# Side-chain changes at the interface of a minibinder with a YdhG-like protein

The binder covers a largely helical surface of a YdhG-like domain-containing protein from Gammaproteobacteria. One target helix supplies a central strip of aromatic, aliphatic and polar side chains, flanked by the N-terminal region and by a lysine-bearing loop from later in the chain.

Target sequence: MIKFEDLEIKNKFSDYPTEIRTRMLYLRSLIIDTYKQNNEKKKNKNTFQECLKWGEPSYLFKFGSTIRIDWKFKNPKFLNIYFNCQSLLVETFREVYGEELTFEKNRAILINVDKKFPEKILAHCFELTMNYHKIKHLPLLGV

Starting 65-residue binder: HFEYFLSFFSRRRIEIIKKILKELGPEPSDERAISILEFFEKYGAENPSEEFMKQFVEELLEFEA

Co-folded model of the target and the binder:
């Protein structure tokens, strides 16, 4: 299990409305689960770091691009999963999952707060992200 | 009628969640286990792994008074 080690991050999750917090904790668990499964089959292990960036829970990986998550009070209908807009990530996700996912520009996946997580799709997107620097040279990131 | 079926979680699933709750903290109850299973029904995976459930339940307990 990966526990909260940074009180500032724990406080950020505490500040979400209760139902939103539960949903955001589920996203955190899904990122952690994807990271653990990705590492189980590799000799050269990835790393996991959690921090706040611009007040957003952020997940850093030795071989990948940063995942950021947040819920914004001004757009309360969606949970946000942010990716580096200069990367090929969201462009690739839109090509592969454009009929299944909702996106914001080249930077985010939007999840309706009232809907189930598309967990298999999200896990695949997270796996591509946490390995981004190893696969960024491949057409469609190797998909 | 499927709504009644969906209201009755299997005893096996309830006992798995109660085992996790007992390992992590306070005395488990059927009511707490059912509440967690209702969240999975509404928003989560149909068949989450025990390891995933343990990670998520532990996160929930961090924010209970």
């Amino acid at each position: 299990m990966i526990k909260f080690e940074d009180l500032e991050i724990k406080n950020k999750f505490s500040d979400y409305p209760t139902e939103i917090r539960t949903r955001m904790l589920y996203l955190r668990s899904l990122i952690i689960d994807t990271y653990k499964q990705n590492n189980e089959k590799k000799k050269n292990k990835n790393t996991f770091q959690e921090c706040l960036k611009w007040g957003e829970p952020s997940y850093l990986f030795k071989f990948g691009s940063t995942i950021r998550i947040d819920w914004k009070f001004k757009n309360p209908k969606f949970l946000n999963i942010y990716f580096n807009c200069q990367s090929l990530l969201v462009e690739t996700f839109r090509e592969v999952y454009g009929e299944e996912l909702t996106f914001e520009k080249n930077r985010a996946i939007l999840i309706n707060v009232d809907k189930k997580f598309p967990e298999k799709i999200l896990a695949h997107c997270f796996e591509l992200t946490m390995n981004y620097h190893k696969i960024k040279h491949l057409p469609l990131l190797g998909v | 009628h499927f709504e009644y079926f969906l209201s009755f979680f299997s005893r096996r699933r309830i006992e798995i969640i109660k085992k996790i709750l007992k390992e992590l903290g306070p005395e488990p109850s059927d009511e707490r286990a059912i509440s967690i299973l209702e969240f999975f029904e509404k928003y989560g995976a149909e068949n989450p792994s025990e390891e995933f459930m343990k990670q998520f339940v532990e996160e929930l307990l961090e924010f209970e008074a």

All structures and effects on binding described here come from computational prediction, not laboratory measurement. Each design applies script-chosen changes to the incumbent, the best design up to that point, and is compared with it. Because the changes come in pairs, explanations involving one residue are inferences.

## Binder helices 3 and 4 along the central target helix

The first design is F39Y/E51F. Binder F39, in helix 3, rests on target T22, R23 and Y26, while E51, in helix 4, forms a salt bridge with target K36. If these changes are introduced, the target is predicted to find the binder a looser partner. F51 reaches target M1, I32, D33 and K36, but Y39 retains only target T22. Poorer seating of that ring, loss of the charge pair, or both may be responsible.

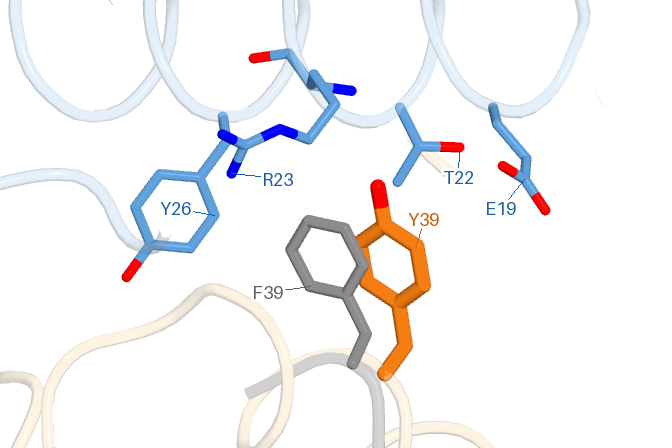
F39Y beside target T22, R23 and Y26, with the old side chain in gray, the new one in orange and target residues in blue. Only one of the repeated predictions is pictured each time, with dashes for its possible hydrogen bonds; some don't hold up in repeat predictions, and the text doesn't count them.

L24F/F52P replaces a helix 2 leucine that touches target M1 and a helix 4 phenylalanine lying across target Y26, S29, L30 and D33. The variant shows far poorer predicted binding and cannot be placed reliably on the target. Proline lacks both the aromatic surface and a backbone amide hydrogen, so it may disrupt the helix as well as the contact.

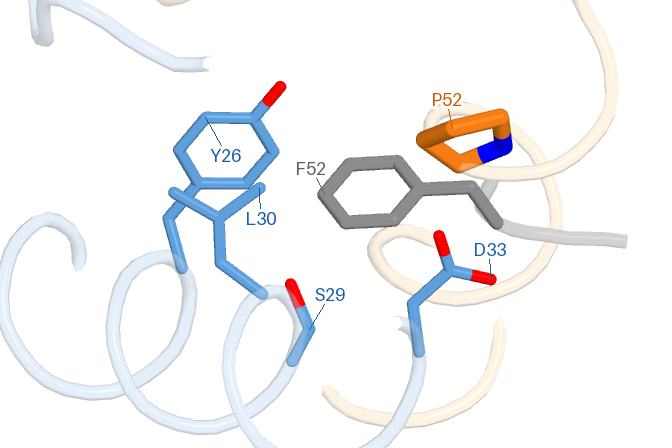
F52P with target Y26, S29, L30 and D33.

F56N/E59R alters the middle of helix 4. Binder F56 contacts target T22, L25 and Y26, and binder E59 meets target L25, pairs with R28 and hydrogen-bonds to S29. The modelled complex is much less tight than the incumbent's, and its geometry is uncertain. Plausibly, asparagine removes nonpolar cover while arginine brings a like charge toward target R28.

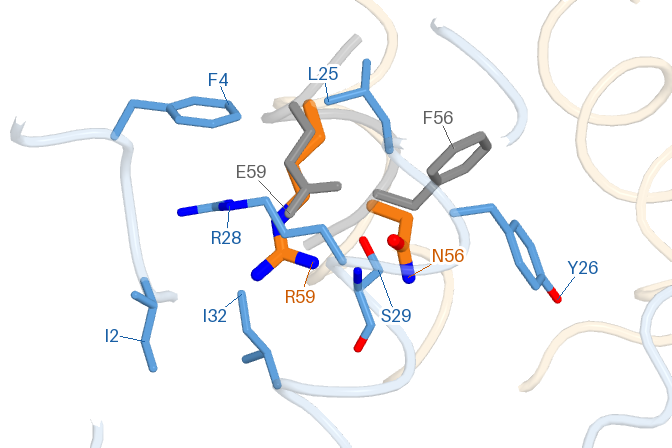
F56N/E59R laid onto the earlier design's pose, near target L25, Y26, R28 and S29.

In Q55T/L60R, the original glutamine hydrogen-bonds to the backbone of target I2 and touches S29 and I32, while the leucine sits against target T22. These changes are expected to make the binder a much looser partner. No dependable arrangement emerges, although threonine's short reach and low helix propensity, or a bulky charge beside target T22, could contribute.

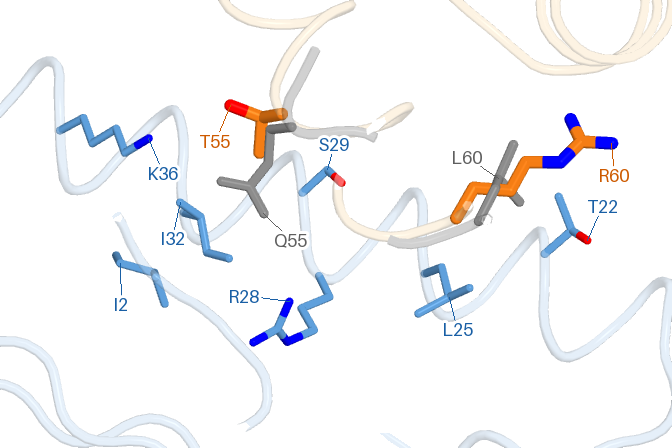
Q55T/L60R with target I2, T22, S29 and I32.

E41R/E51M replaces two glutamates, the first bonded through its backbone to target K116 and the second paired with target K36. Predicted binding is essentially unchanged, and the starting design remains the incumbent. R41 preserves the backbone hydrogen bond, which needs no particular side chain. M51 makes no persistent contact, suggesting that the salt bridge is dispensable.

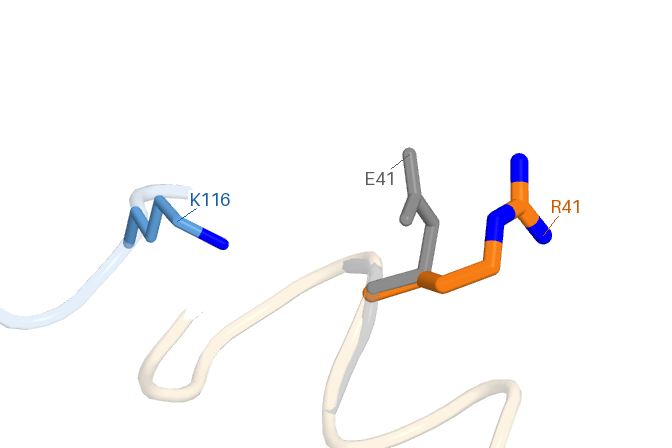
E41R beside target K116.

F52I/F63W changes the ring over target Y26, S29, L30 and D33, along with a ring in the binder's tail that lies among target F4, K10, F13, S14, R21 and L25. The complex is predicted to be less tight than the incumbent's. W63 keeps the same neighbors, whereas I52 loses target S29, and binder hydrogen bonds to target Y26 and I2 disappear. Isoleucine may cover the central helix less well than a flat ring does.

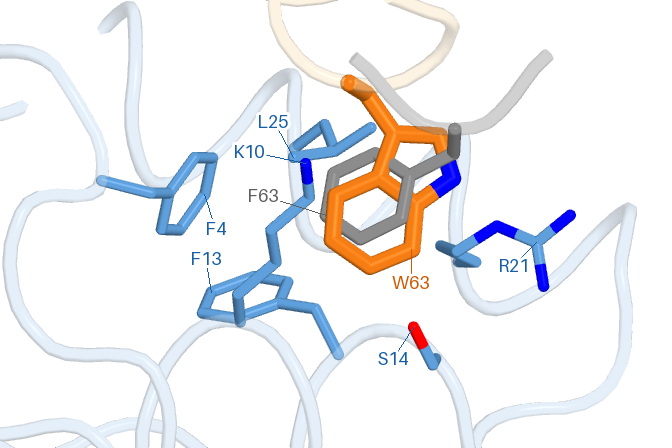
F63W among target F4, K10, F13, S14, R21 and L25.

F52V/Q55N shortens both the side chain covering target Y26 and L30 and the one reaching the target I2 backbone. With these changes, the target is expected to find the binder a far looser partner. V52 only grazes target Y26 and D33, and N55 hydrogen-bonds to target D33 instead. Shrinking residues on adjacent helical turns probably leaves this stretch poorly supported.

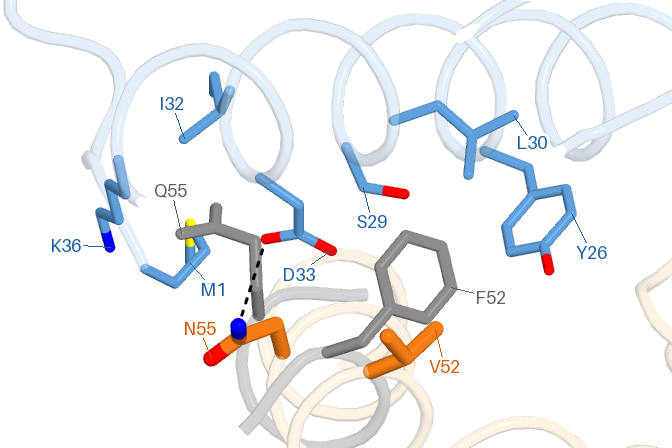
F52V/Q55N with target Y26, S29, L30, I32 and D33.

In Y43F/E59S, the original tyrosine contacts target R23 and D114 and shares a backbone hydrogen bond with target F117, while the glutamate engages target L25, R28 and S29. The variant shows better predicted binding and becomes the incumbent. F43 lies against target R23, D114 and K115, S59 makes only glancing contacts, and binder F56 trades target T22 for S29. The salt bridge to target R28 thus appears unnecessary. A smaller residue may let helix 4 settle differently, but the gain cannot be assigned to either change.

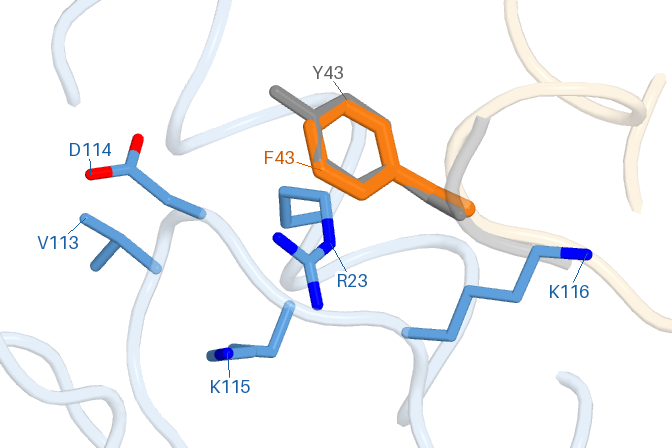
Y43F with target R23, D114, K115 and K116.

## The binder's tail and the target's first helix

On this background, K42D/F63Y reverses a charge that merely brushes target K116 and adds a hydroxyl to the ring among target F4, K10, F13, S14, R21 and L25. The computed complex is far less tight than the incumbent's. D42 remains peripheral, while Y63 loses target F4, S14 and R21. The hydroxyl may fit this site badly, although aspartate could also weaken binder helix 3.

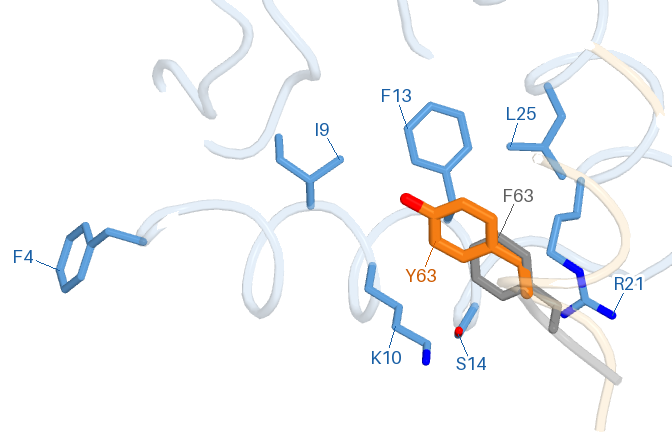
F63Y among target F4, K10, F13, S14, R21 and L25.

E62H/F63E replaces the same ring and the preceding glutamate, which touches target F4 and holds target K10 through a salt bridge and a backbone hydrogen bond. So altered, the binder is predicted to be a much looser partner. H62 scarcely reaches target K10, and E63 hydrogen-bonds to target S14 while touching L25. Placing a carboxylate in a partly hydrophobic site probably carries a desolvation cost.

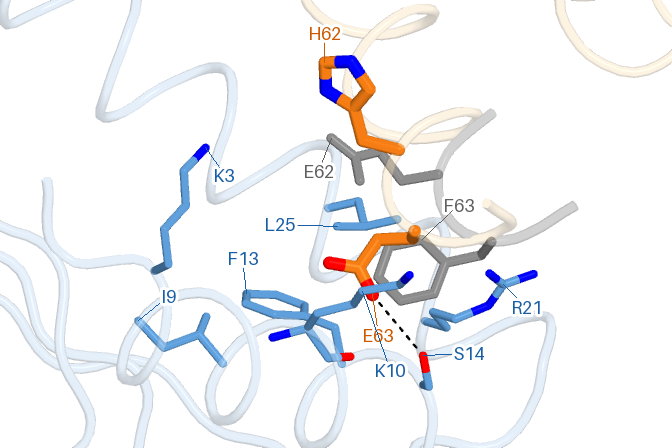
E62H/F63E with target K10, F13, S14 and L25.

E62L/F63S again replaces the glutamate paired with target K10 and the ring beside target F13 and L25. The variant shows about the same predicted binding and is not retained. L62 rests on target F4, S63 makes a backbone hydrogen bond to target S14, and binder E51 regains its salt bridge with target K36. The tail ring is therefore not indispensable. Leucine may compensate, or a small neutral residue may cost less than an ill-fitting one, but the contacts do not settle this.

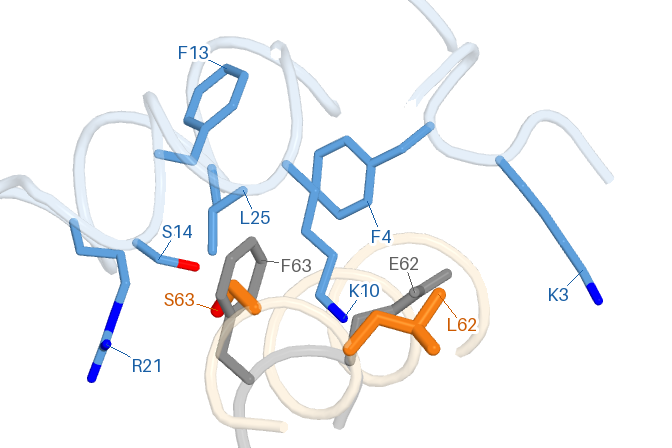
E62L/F63S with target F4, K10, F13, S14 and L25.

## Helix 4, the preceding loop and the target's N-terminus

F52L/S59V changes the phenylalanine on target Y26, S29, L30 and D33 and the serine that skims target F4, L25, R28 and S29. The complex is modelled as less tight than the incumbent's. L52 keeps the same partners and V59 reaches target I2 and F4, but binder F40 and A45 lose their interactions with target Y26. Touching the same residues may not reproduce the fit of an aromatic ring.

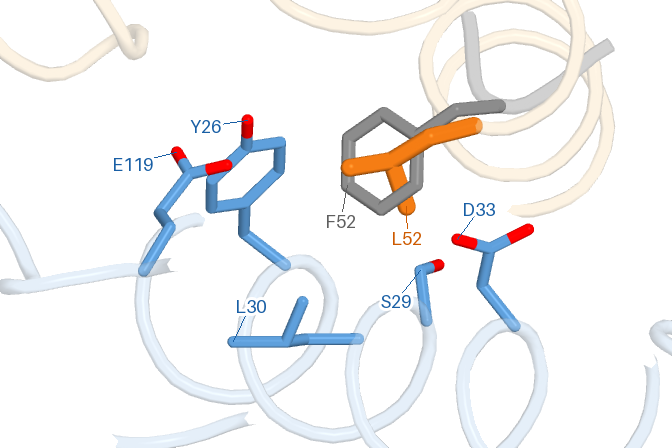
F52L with target Y26, S29, L30 and D33.

G44A/E58I replaces a loop glycine whose backbone bonds to target K116 and a glutamate that touches target M1 and pairs with K3. If these changes are introduced, the target is predicted to find the binder a tighter partner, and both are carried forward. A44 now contacts target Y26, I58 lies against target I2 and K3, and binder Q55 and S59 also settle against target I2. Added nonpolar packing appears to outweigh the polar interactions given up, though neither change is tested alone.

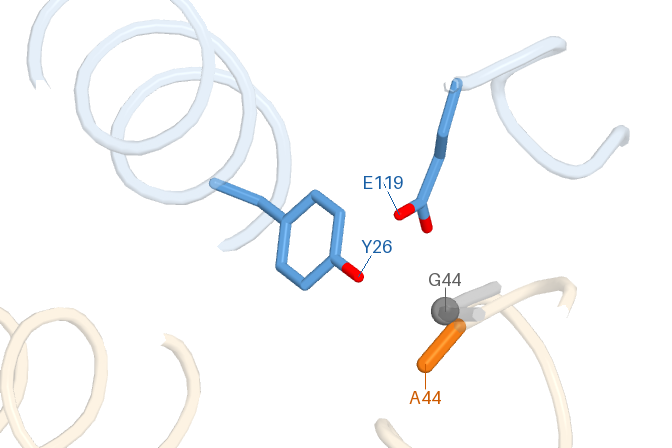
G44A near target Y26 and E119.

In F52V/A65Q, the phenylalanine covers its usual patch of the central target helix, and the terminal alanine lightly contacts target T18 and R21. The variant shows far poorer computed binding than the new incumbent. V52 loses target S29, Q65 finds no stable partner, and binder E64 loses its backbone hydrogen bond to target R21. Reduced central packing and a shifted tail could both contribute.

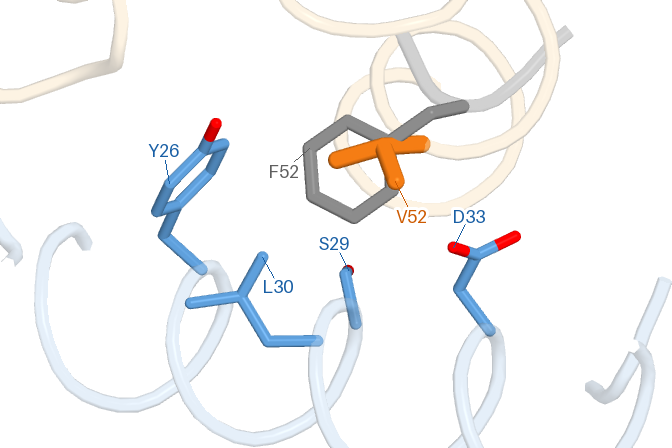
F52V with target Y26, S29, L30 and D33.

Q55N/I58Q alters two residues that rest on target I2, with the isoleucine also meeting target K3. The predicted complex is less tight than the incumbent's. Both replacements still touch target I2, but neither Q58 nor binder E62 retains packing against target K3. A shorter amide and a polar substitute for isoleucine probably enclose the target's N-terminus less effectively.

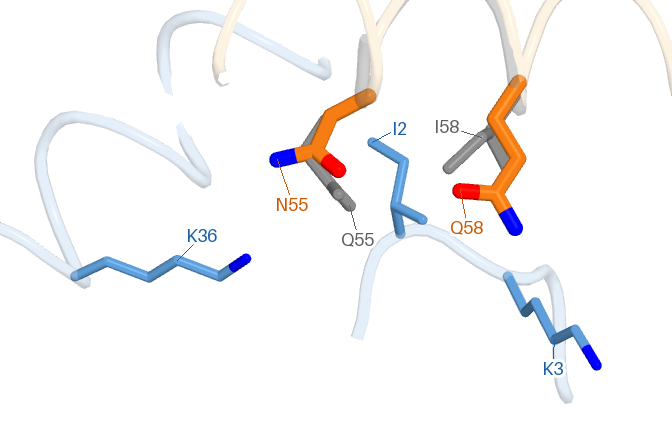
Q55N/I58Q with target I2, K3 and K36.

A45E/F52V changes a loop alanine whose backbone bonds to target E119, together with the ring spanning target Y26, S29, L30 and D33. The resulting binder is expected to be a far looser partner. E45 adds hydrogen bonds to the backbone of target E119 and K120 but brings its charge close to the E119 carboxylate. V52 again misses target S29. Repulsion and reduced packing may together outweigh the added bonds.

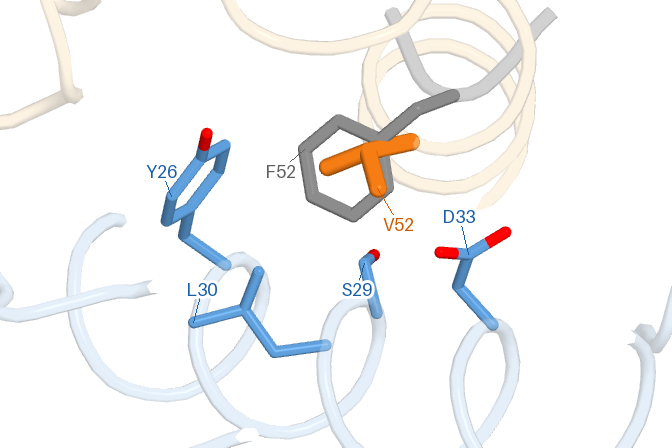
The F52V change of A45E/F52V, beside target Y26, S29, L30 and D33.

F52V/I58Q replaces that central ring and the isoleucine against target I2 and K3. The variant shows poorer predicted binding. V52 lacks the contact with target S29, Q58 meets target M1 and K3 but not I2, and binder E62 loses its salt bridge with target K10. Both changes remove nonpolar surface, a likely source of the decline.

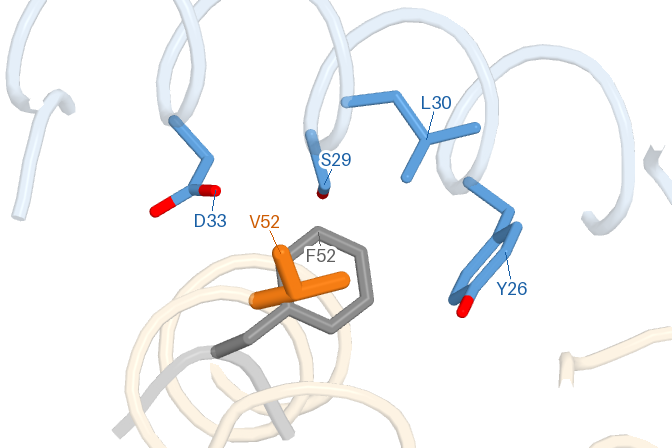
The F52V change of F52V/I58Q, beside target Y26, S29, L30 and D33.

A44M/Q55L changes the alanine on target Y26 and the glutamine on target I2. The modelled complex is much less tight than the incumbent's. M44 keeps target Y26 and adds a backbone bond to K116, and L55 touches target I2, I32 and D33. Binder E51 approaches the like charge of target E40 and binder E64 loses its bond to target R21, but the contacts do not clearly explain so large a decline.

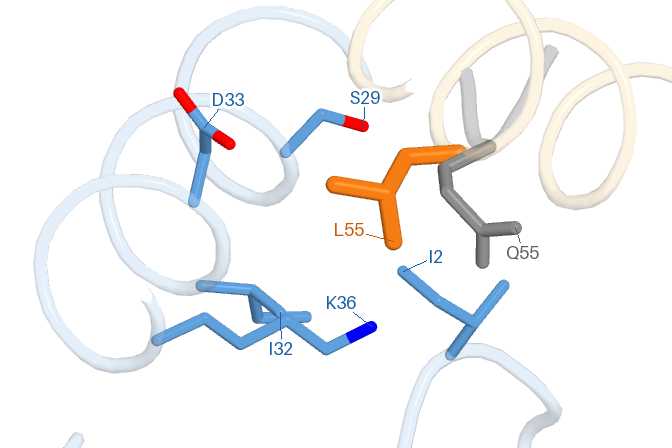
Q55L with target I2, S29, I32, D33 and K36.

## The interface as a whole

The best design overall is Y43F/G44A/E58I/E59S. It is predicted to bind far better than the starting design, and its interface is modelled with confidence.

Final sequence: HFEYFLSFFSRRRIEIIKKILKELGPEPSDERAISILEFFEKFAAENPSEEFMKQFVISLLEFEA

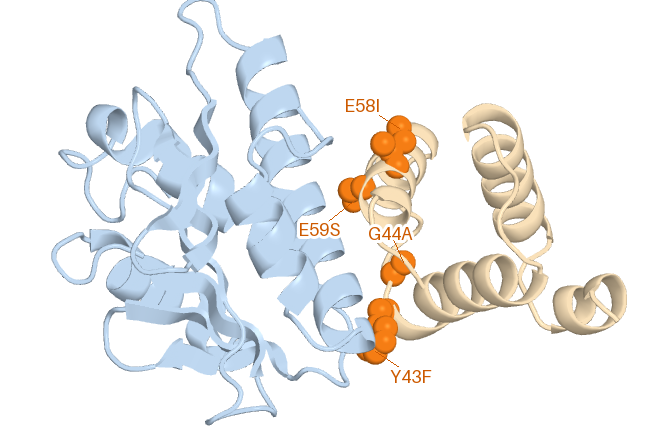
The final complex, with the target in pale blue, the binder in pale orange and side chains that differ from the start as orange spheres.

The predictions favor aromatic cover of the central target helix, supplied by binder F39, F52 and F56 around target Y26. The evidence is strongest for F52: every design with proline, isoleucine, leucine or valine there fares worse, although each carries a second change. Binder F43 extends this cover toward target D114 and K115, followed by small residues, A44 against target Y26 and A45 bonded through its backbone to target E119.

Toward the target's N-terminus, the favored binder combination is glutamine at 55, hydrophobic isoleucine at 58 and small serine at 59, with L60 resting on target T22. In the binder's tail, E62 pairs with target K10 and F63 occupies the site beside target F13, although leucine and serine together serve about as well.

The results argue, subject to the same pairing of changes, against proline in helix 4, replacement of binder Q55, large or acidic residues in the binder loop at 44 and 45, and tyrosine, tryptophan or glutamate at 63. Salt bridges to target K3, R28 and K36 appear expendable, and the predictions generally favor well-fitted nonpolar packing over additional polar contacts.